# A helical minibinder at the active site of ribonuclease H

A tryptophan flanked by lysines marked one end of the site on the target, a ribonuclease H from the bacterial candidate phyla. A cluster of acidic side chains lay toward the other end, and a 63-residue minibinder spanned the two with its first helix.

Target sequence: MEIVEIFTDGSCKGNPGPGGWAVTILNKGEDKPFAIIHGNTLHTTNNRMEMMAVIEALKYIEKNNLRNKKIILHSDSNLVVQTINLGWKRKKNLDLWCQFDSLNSDLSIEYVWVRGHANNRWNEFTDKIALDEAMRAQKESMKKGQVAQNPEPADQQQLF

Starting binder: NDEEKEEKLEDIEMDLIEILDNASEFAKDVERGLASKEAIREHIKEAIEELEELLKKYKKVVQ

Folding the sequences together gives this model.
């Protein structure tokens, strides 16, 4: 069976602060990812960026019809992975957990914790992209703070 | 009761894991030379405050 490996990571400059997230997707055994997805948010937290990366990975799986593959998703967020695998009660970031649960209900994904700094090539690759996005958000936040007294609303998903 | 006590202990476990995840993320900034002395001291202060709150929760559950 063809196996798809996904590596997710989030980064935040301060907590709260500017943040970034990244997703790297590859076929197991190949030396090159076939998708790299990333983004940023001007005001967020570490845990929200880790969750956003997972959510965006699930959106990619659905959009690109990858659900028929065996999928292993790696995250270095112990809180996120254990909350999913052990069924812990959602207490914070309920908006993101709602999105995750909706997307995950139609998927069969193995969620695996990757210890940070454990010399995993793709985890380190993904981490650097998330950090770069966090630094971009940091620059953007500083520019808006210098120009506007009331910063524009962050690029958050609109929830009501 | 025992189910309520177990749920509260799980809550404490989740809180502790979150503190550790945040510390790991901050450690990345330190490793990369992106954290000032002041930022390190602020992180330590915030972590201590979170741990003090966690200890209060734990004491309520186990006396």
């Amino acid at each position: 069976m063809e196996i798809v490996e996904i590596f997710t990571d989030g980064s935040c400059k301060g907590n709260p602060g500017p943040g970034g997230w990244a997703v790297t997707i590859l076929n197991k055994g190949e030396d090159k990812p076939f998708a790299i997805i990333h983004g940023n948010t001007l005001h967020t937290t570490n845990n929200r960026m880790e969750m956003m990366a997972v959510i965006e990975a699930l959106k990619y799986i659905e959009k690109n019809n990858l659900r028929n593959k065996k999928i292993i998703l790696h995250s270095d967020s112990n809180l996120v992975v254990q909350t999913i695998n052990l069924g812990w009660k959602r207490k914070k970031n309920l908006d993101l957990w709602c999105q995750f649960d909706s997307l995950n209900s139609d998927l069969s994904i193995e969620y695996v914790w990757v210890r940070g700094h454990a010399n995993n090539r793709w985890n380190e690759f993904t981490d650097k992209i998330a950090l770069d996005e966090a630094m971009r958000a940091q620059k953007e936040s500083m520019k808006k703070g210098q120009v506007a007294q009331n910063p524009e609303p962050a690029d958050q998903q609109q929830l009501f | 009761n025992d189910e309520e006590k177990e749920e509260k202990l799980e809550d404490i476990e989740m809180d502790l894991i979150e503190i550790l995840d945040n510390a790991s993320e901050f450690a990345k900034d330190v490793e990369r030379g992106l954290a000032s002395k002041e930022a390190i001291r602020e992180h330590i202060k915030e972590a201590i405050e979170e741990l003090e709150e966690l200890l209060k929760k734990y004491k309520k559950v186990v006396q």

Every structure and effect described here came from computational prediction, and none was measured. Each step applied one or two changes to the template, meaning the best design up to that point.

## The acidic cluster and the tryptophan loop

Under the first change, R32K, the predicted interface became far weaker. Binder R32 had formed a salt bridge with target D127 and rested against L131. The lysine variant could not be placed reliably despite keeping the charge, which suggested that arginine's reach or its broad guanidinium group mattered.

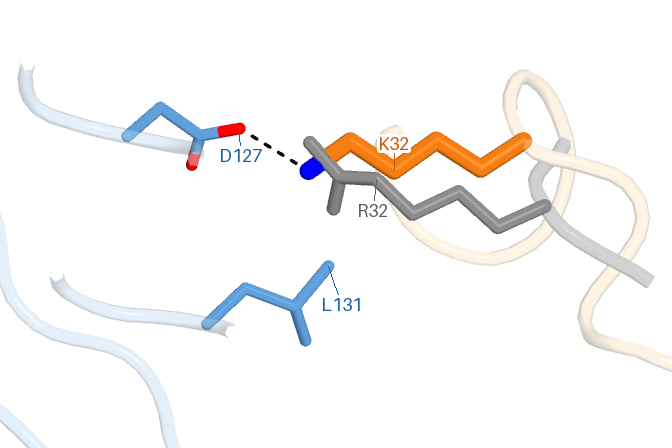
R32K beside target D127 and L131, with the old side chain in gray, the new one in orange and target residues in blue. Each close-up shows one of several predicted models, with close polar atoms joined by dashes; a bond that most other predictions lack is treated as absent in the text.

D11Q rendered the binder about as sticky as before in the prediction. The aspartate, early in the first helix, had only grazed target K91. Glutamine lay more fully against that lysine, but the added contact brought no evident benefit, and the template stood.

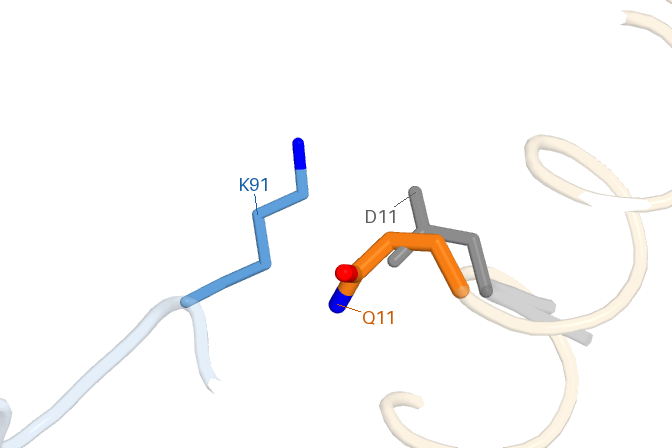
D11Q beside target K91.

Introducing D11K decreased the predicted affinity. The light touch on target K91 gave way to an uncertain binding arrangement. Since neutral glutamine had been tolerated, repulsion from the lysine-rich loop was a likelier cause than loss of the acid.

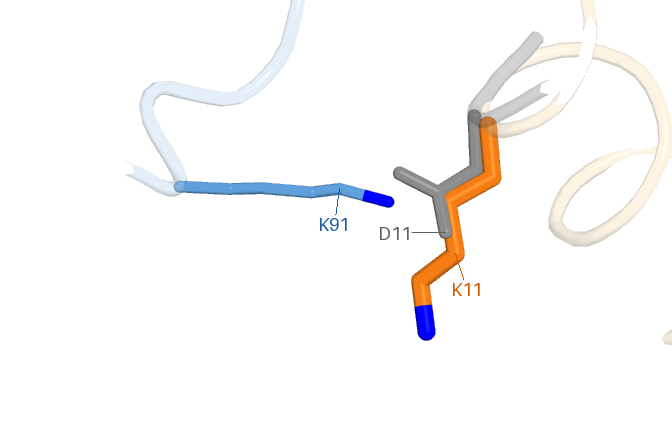
D11K beside target K91.

Swapping in M14W left a far weaker predicted binder. Methionine had fitted against target W88 and K91, whereas the variant had no dependable placement. A large, rigid indole was probably too much for the space beside this loop.

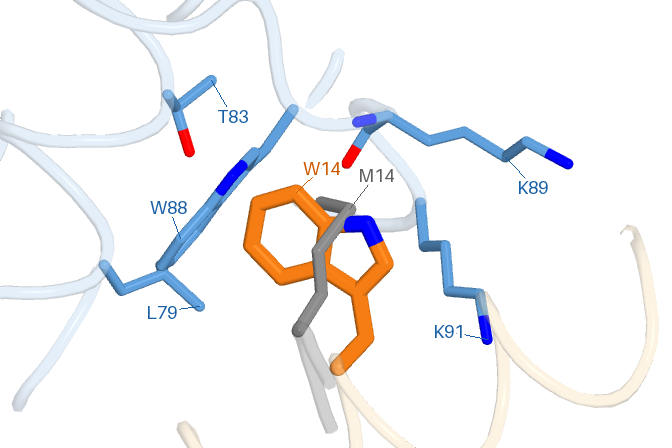
M14W among target L79, W88, K89 and K91.

The effect of K28T was to reduce modelled engagement. Binder K28 had reached into the acidic cluster, forming salt bridges with target D9, D76 and D127. No trustworthy arrangement emerged for threonine, which presumably lacked both the length and the charge to replace it.

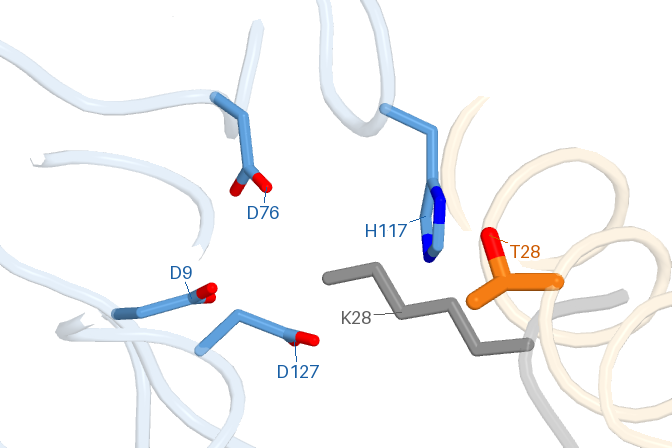
K28T facing target D9, D76, H117 and D127.

Under E25Y, the computed interface became stronger. Glutamate had held a negative charge close to target D9 and E50, while tyrosine lay against N46 and E50, plausibly exchanging repulsion for useful packing. Elsewhere, binder E10 gained a hydrogen bond to the backbone of target K89, and binder D29 lost its salt bridge with target K13. This design became the template.

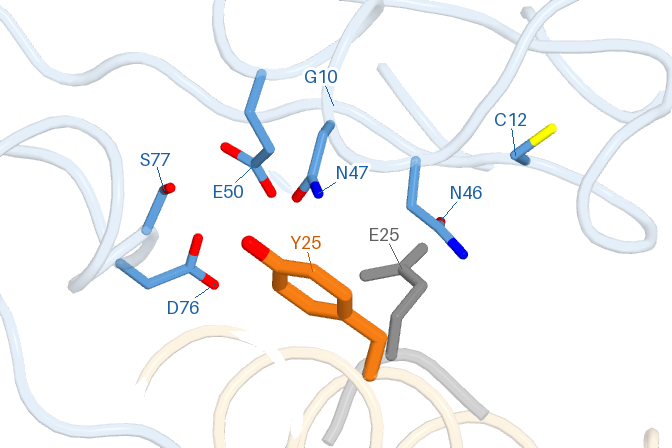
E25Y among target N46, N47, E50 and S77.

E10I/M14K rendered the binder much less sticky in the prediction. Both original side chains had leaned on target W88, with binder E10 also bonding to the loop backbone, and the variant could not be positioned with confidence. Losing that bond or bringing a positive charge near target K91 could have been responsible, but the step did not separate them.

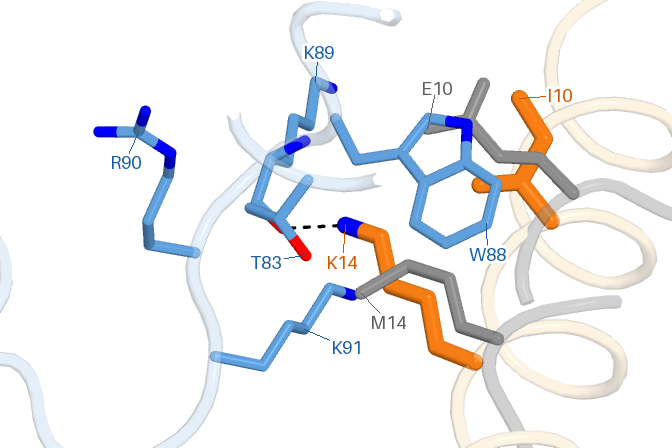
E10I/M14K beside target W88, K89, R90 and K91.

## The rim and the polar centre

Introducing L34I, in the loop between the binder's helices, left the expected affinity essentially unchanged. Leucine had rested on target L131, whereas isoleucine merely brushed L131 and K13. Binder Y25 gained a hydrogen bond to target S77, perhaps offsetting the looser packing. The change was not kept.

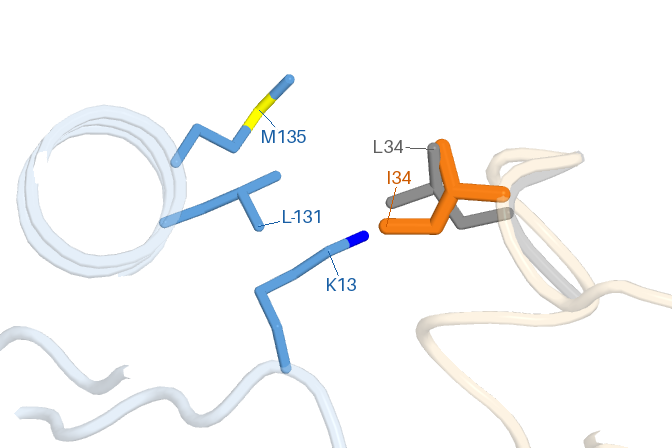
L34I near target K13, L131 and M135.

Swapping in D21S made for much weaker predicted binding. In the middle of the first helix, D21 had nestled against target S77 and N78 and hydrogen-bonded to the backbone of N78 and L79. The serine variant found no reliable seat. Backbone amides suit a carboxylate well, and a short hydroxyl probably could not take its place.

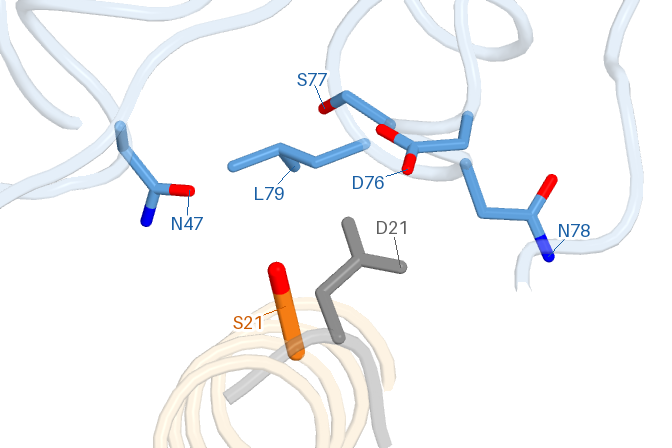
D21S beside target S77, N78 and L79.

With D21N/A27Q, modelled engagement fell below that of the template. Binder N21 touched target L79 and bonded to N47, but gave up the aspartate's backbone bonds. Binder A27 had skimmed target H117, and glutamine there made no lasting contact. Other contacts shifted too: binder E10 left target W88 and K89, while binder D11 paired with K89. The lost backbone bonds offered a plausible cause, although A27Q could have contributed.

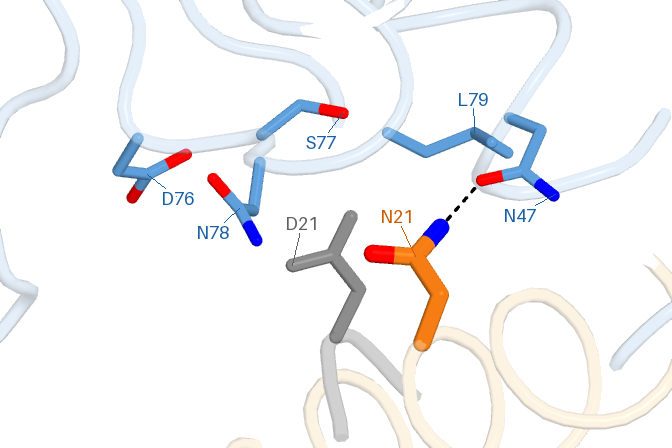
D21N among target N47, S77, N78 and L79.

## Polar side chains along the first helix

Under E10A/K28Q, the predicted interface became far weaker. Alanine lost the glutamate's hold on target W88 and the K89 backbone. Glutamine lay against target H117 instead of pairing with D9, D76 and D127, and binder K57 came near the like charge of target K91. With contacts lost at both ends of the site, neither change could be blamed alone.

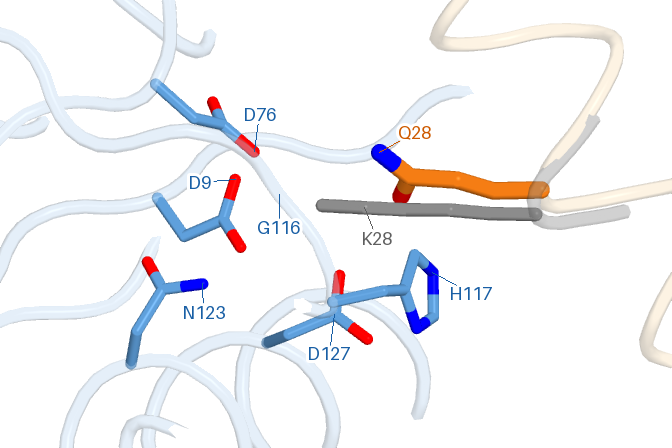
K28Q near target D9, D76, H117 and D127.

E18D/D21N rendered the binder far less sticky in the model. Binder E18 had bonded to target N47, lain against L79 and formed a salt bridge with K92, one turn from the backbone bonds made by binder D21. The variant's placement was uncertain. Shortening one acid may have compounded the cost of neutralizing the other, though neither change was tried alone.

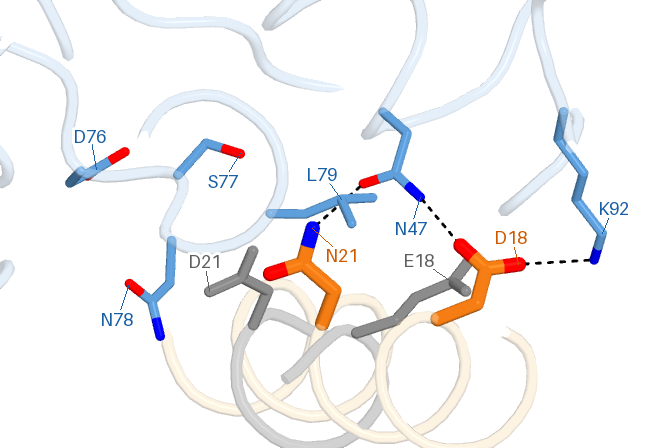
E18D/D21N beside target N47, N78, L79 and K92.

Introducing Y25N decreased the computed affinity. Asparagine kept the contact with target N46 but not with E50, and binder E10 lost its bond to the backbone of target K89. Tyrosine's advantage therefore seemed to involve its broad ring as well as its lack of charge.

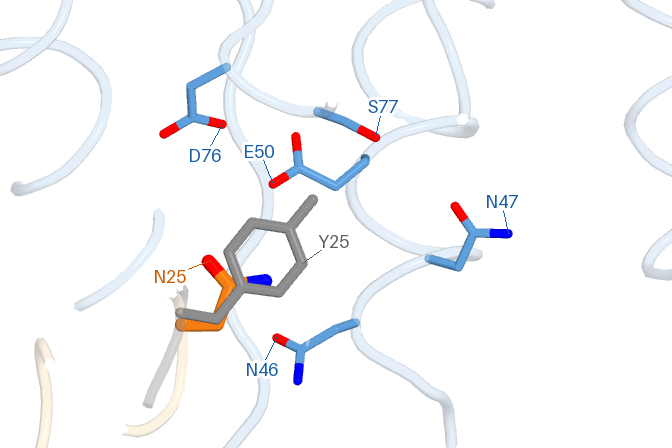
Y25N near target N46, N47 and E50.

Swapping in E31D left an about equally good predicted binder, and the template was retained. Near the end of the first helix, either acid could hydrogen-bond to target H117, so this contact appeared to tolerate a shorter side chain.

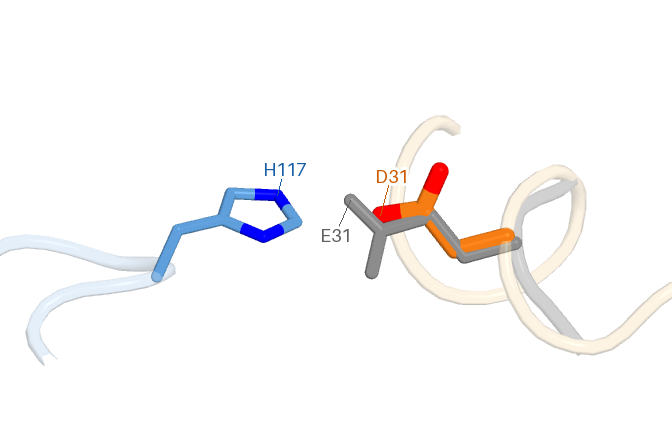
E31D beside target H117.

For D11E/M14Q, modelled engagement was comparable to the template's, and neither change was carried forward. Binder E11 lay more fully against target K91 than aspartate had. Binder Q14 gave up methionine's contact with that lysine, but stayed on target W88 and bonded to the K89 backbone. A neutral side chain of similar size seemed acceptable, at least in this pairing.

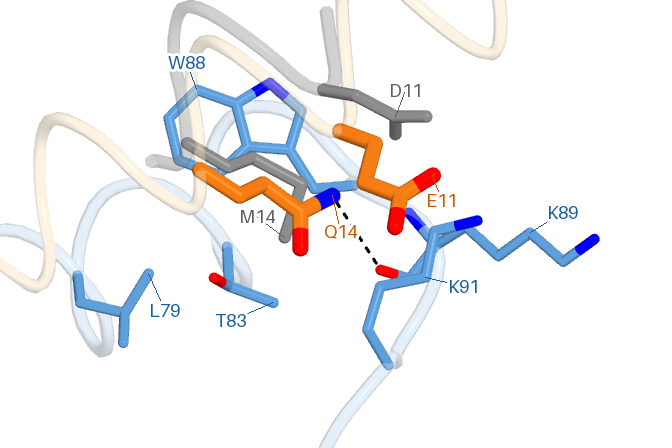
D11E/M14Q beside target W88, K89 and K91.

Under N22S, the computed interface became much weaker. In the template, binder N22 had only brushed target N15 and N47, yet the serine variant had no convincing placement. Such light contacts did not explain so large a loss.

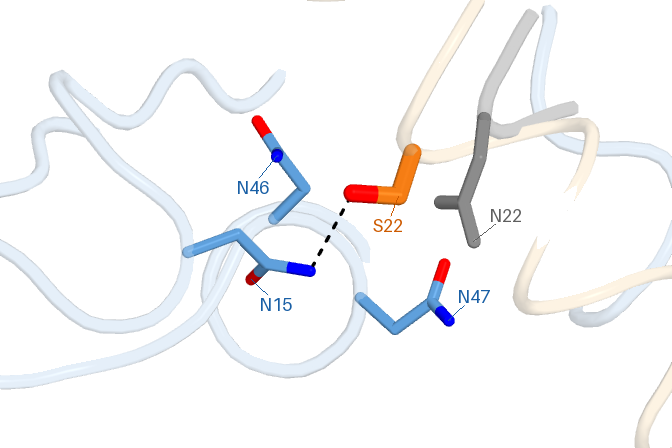
N22S near target N15, N46 and N47.

## The patch around target L79 and W88

Introducing M14I increased the predicted affinity, and this design became the template. Isoleucine met target W88 and K91 just as methionine had, while binder K57 came near the like charge of K91. The contacts alone did not account for the gain, although a compact, less flexible side chain may have fitted the loop more snugly.

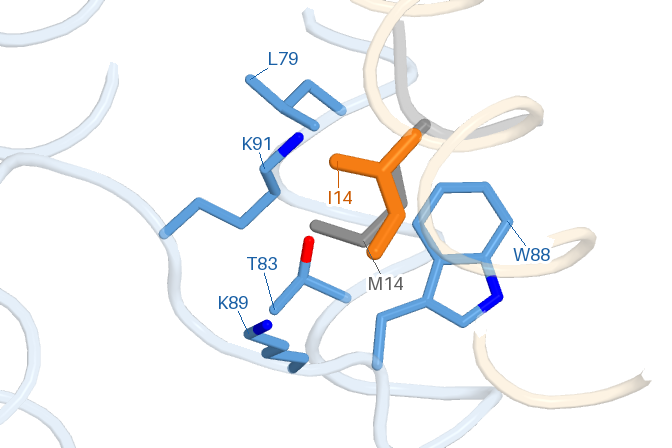
M14I among target L79, W88, K89 and K91.

Swapping in I17T/E46K gave a stronger predicted binder, and both changes were kept. Threonine preserved isoleucine's contacts with target N78, L79 and W88. On the binder's second helix, E46 had made no persistent contact, whereas lysine just reached target N15. Binder E31 also ceased to lie against target H117. Threonine may have suited the partly polar patch, or lysine may have eased repulsion from the acidic cluster, but neither could be credited separately.

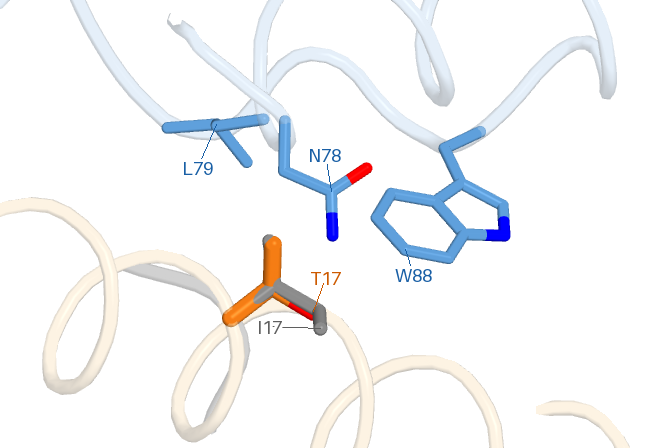
I17T beside target N78, L79 and W88.

## The interface as a whole

The best design carried M14I/I17T/E25Y/E46K. It was predicted to bind far better than the starting design, with a confidently modelled interface.

Final binder: NDEEKEEKLEDIEIDLTEILDNASYFAKDVERGLASKEAIREHIKKAIEELEELLKKYKKVVQ

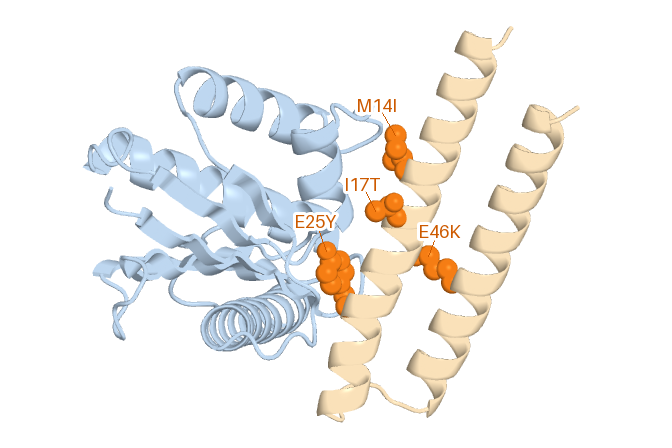
The final complex, with the target in pale blue, the binder in pale orange and side chains that differ from the start as orange spheres.

The predictions favored a helix whose chemistry followed the surface beneath it. At the target's W88 loop, they preferred a medium-sized nonpolar side chain at binder position 14, with isoleucine the best tried, alongside a glutamate at 10 that reached the loop backbone. At the centre, they favored aspartate at binder position 21 against the backbone of target N78 and L79, asparagine at binder position 22 for reasons that remained unclear, and a neutral aromatic ring at 25. At the acidic end, they favored long, positively charged side chains, specifically binder K28 and R32. The evidence for binder E10, T17, E18 and K46 came only from paired changes.

The choices to avoid in the binder, according to the predictions, were a bulky ring at 14, lysine at 11 facing the target's own lysines, an acid at 25 facing its acids, and shorter replacements at 21, 22, 25, 28 or 32. Modest substitutions at binder positions 11, 31 and 34 made little predicted difference, leaving some freedom along the rim.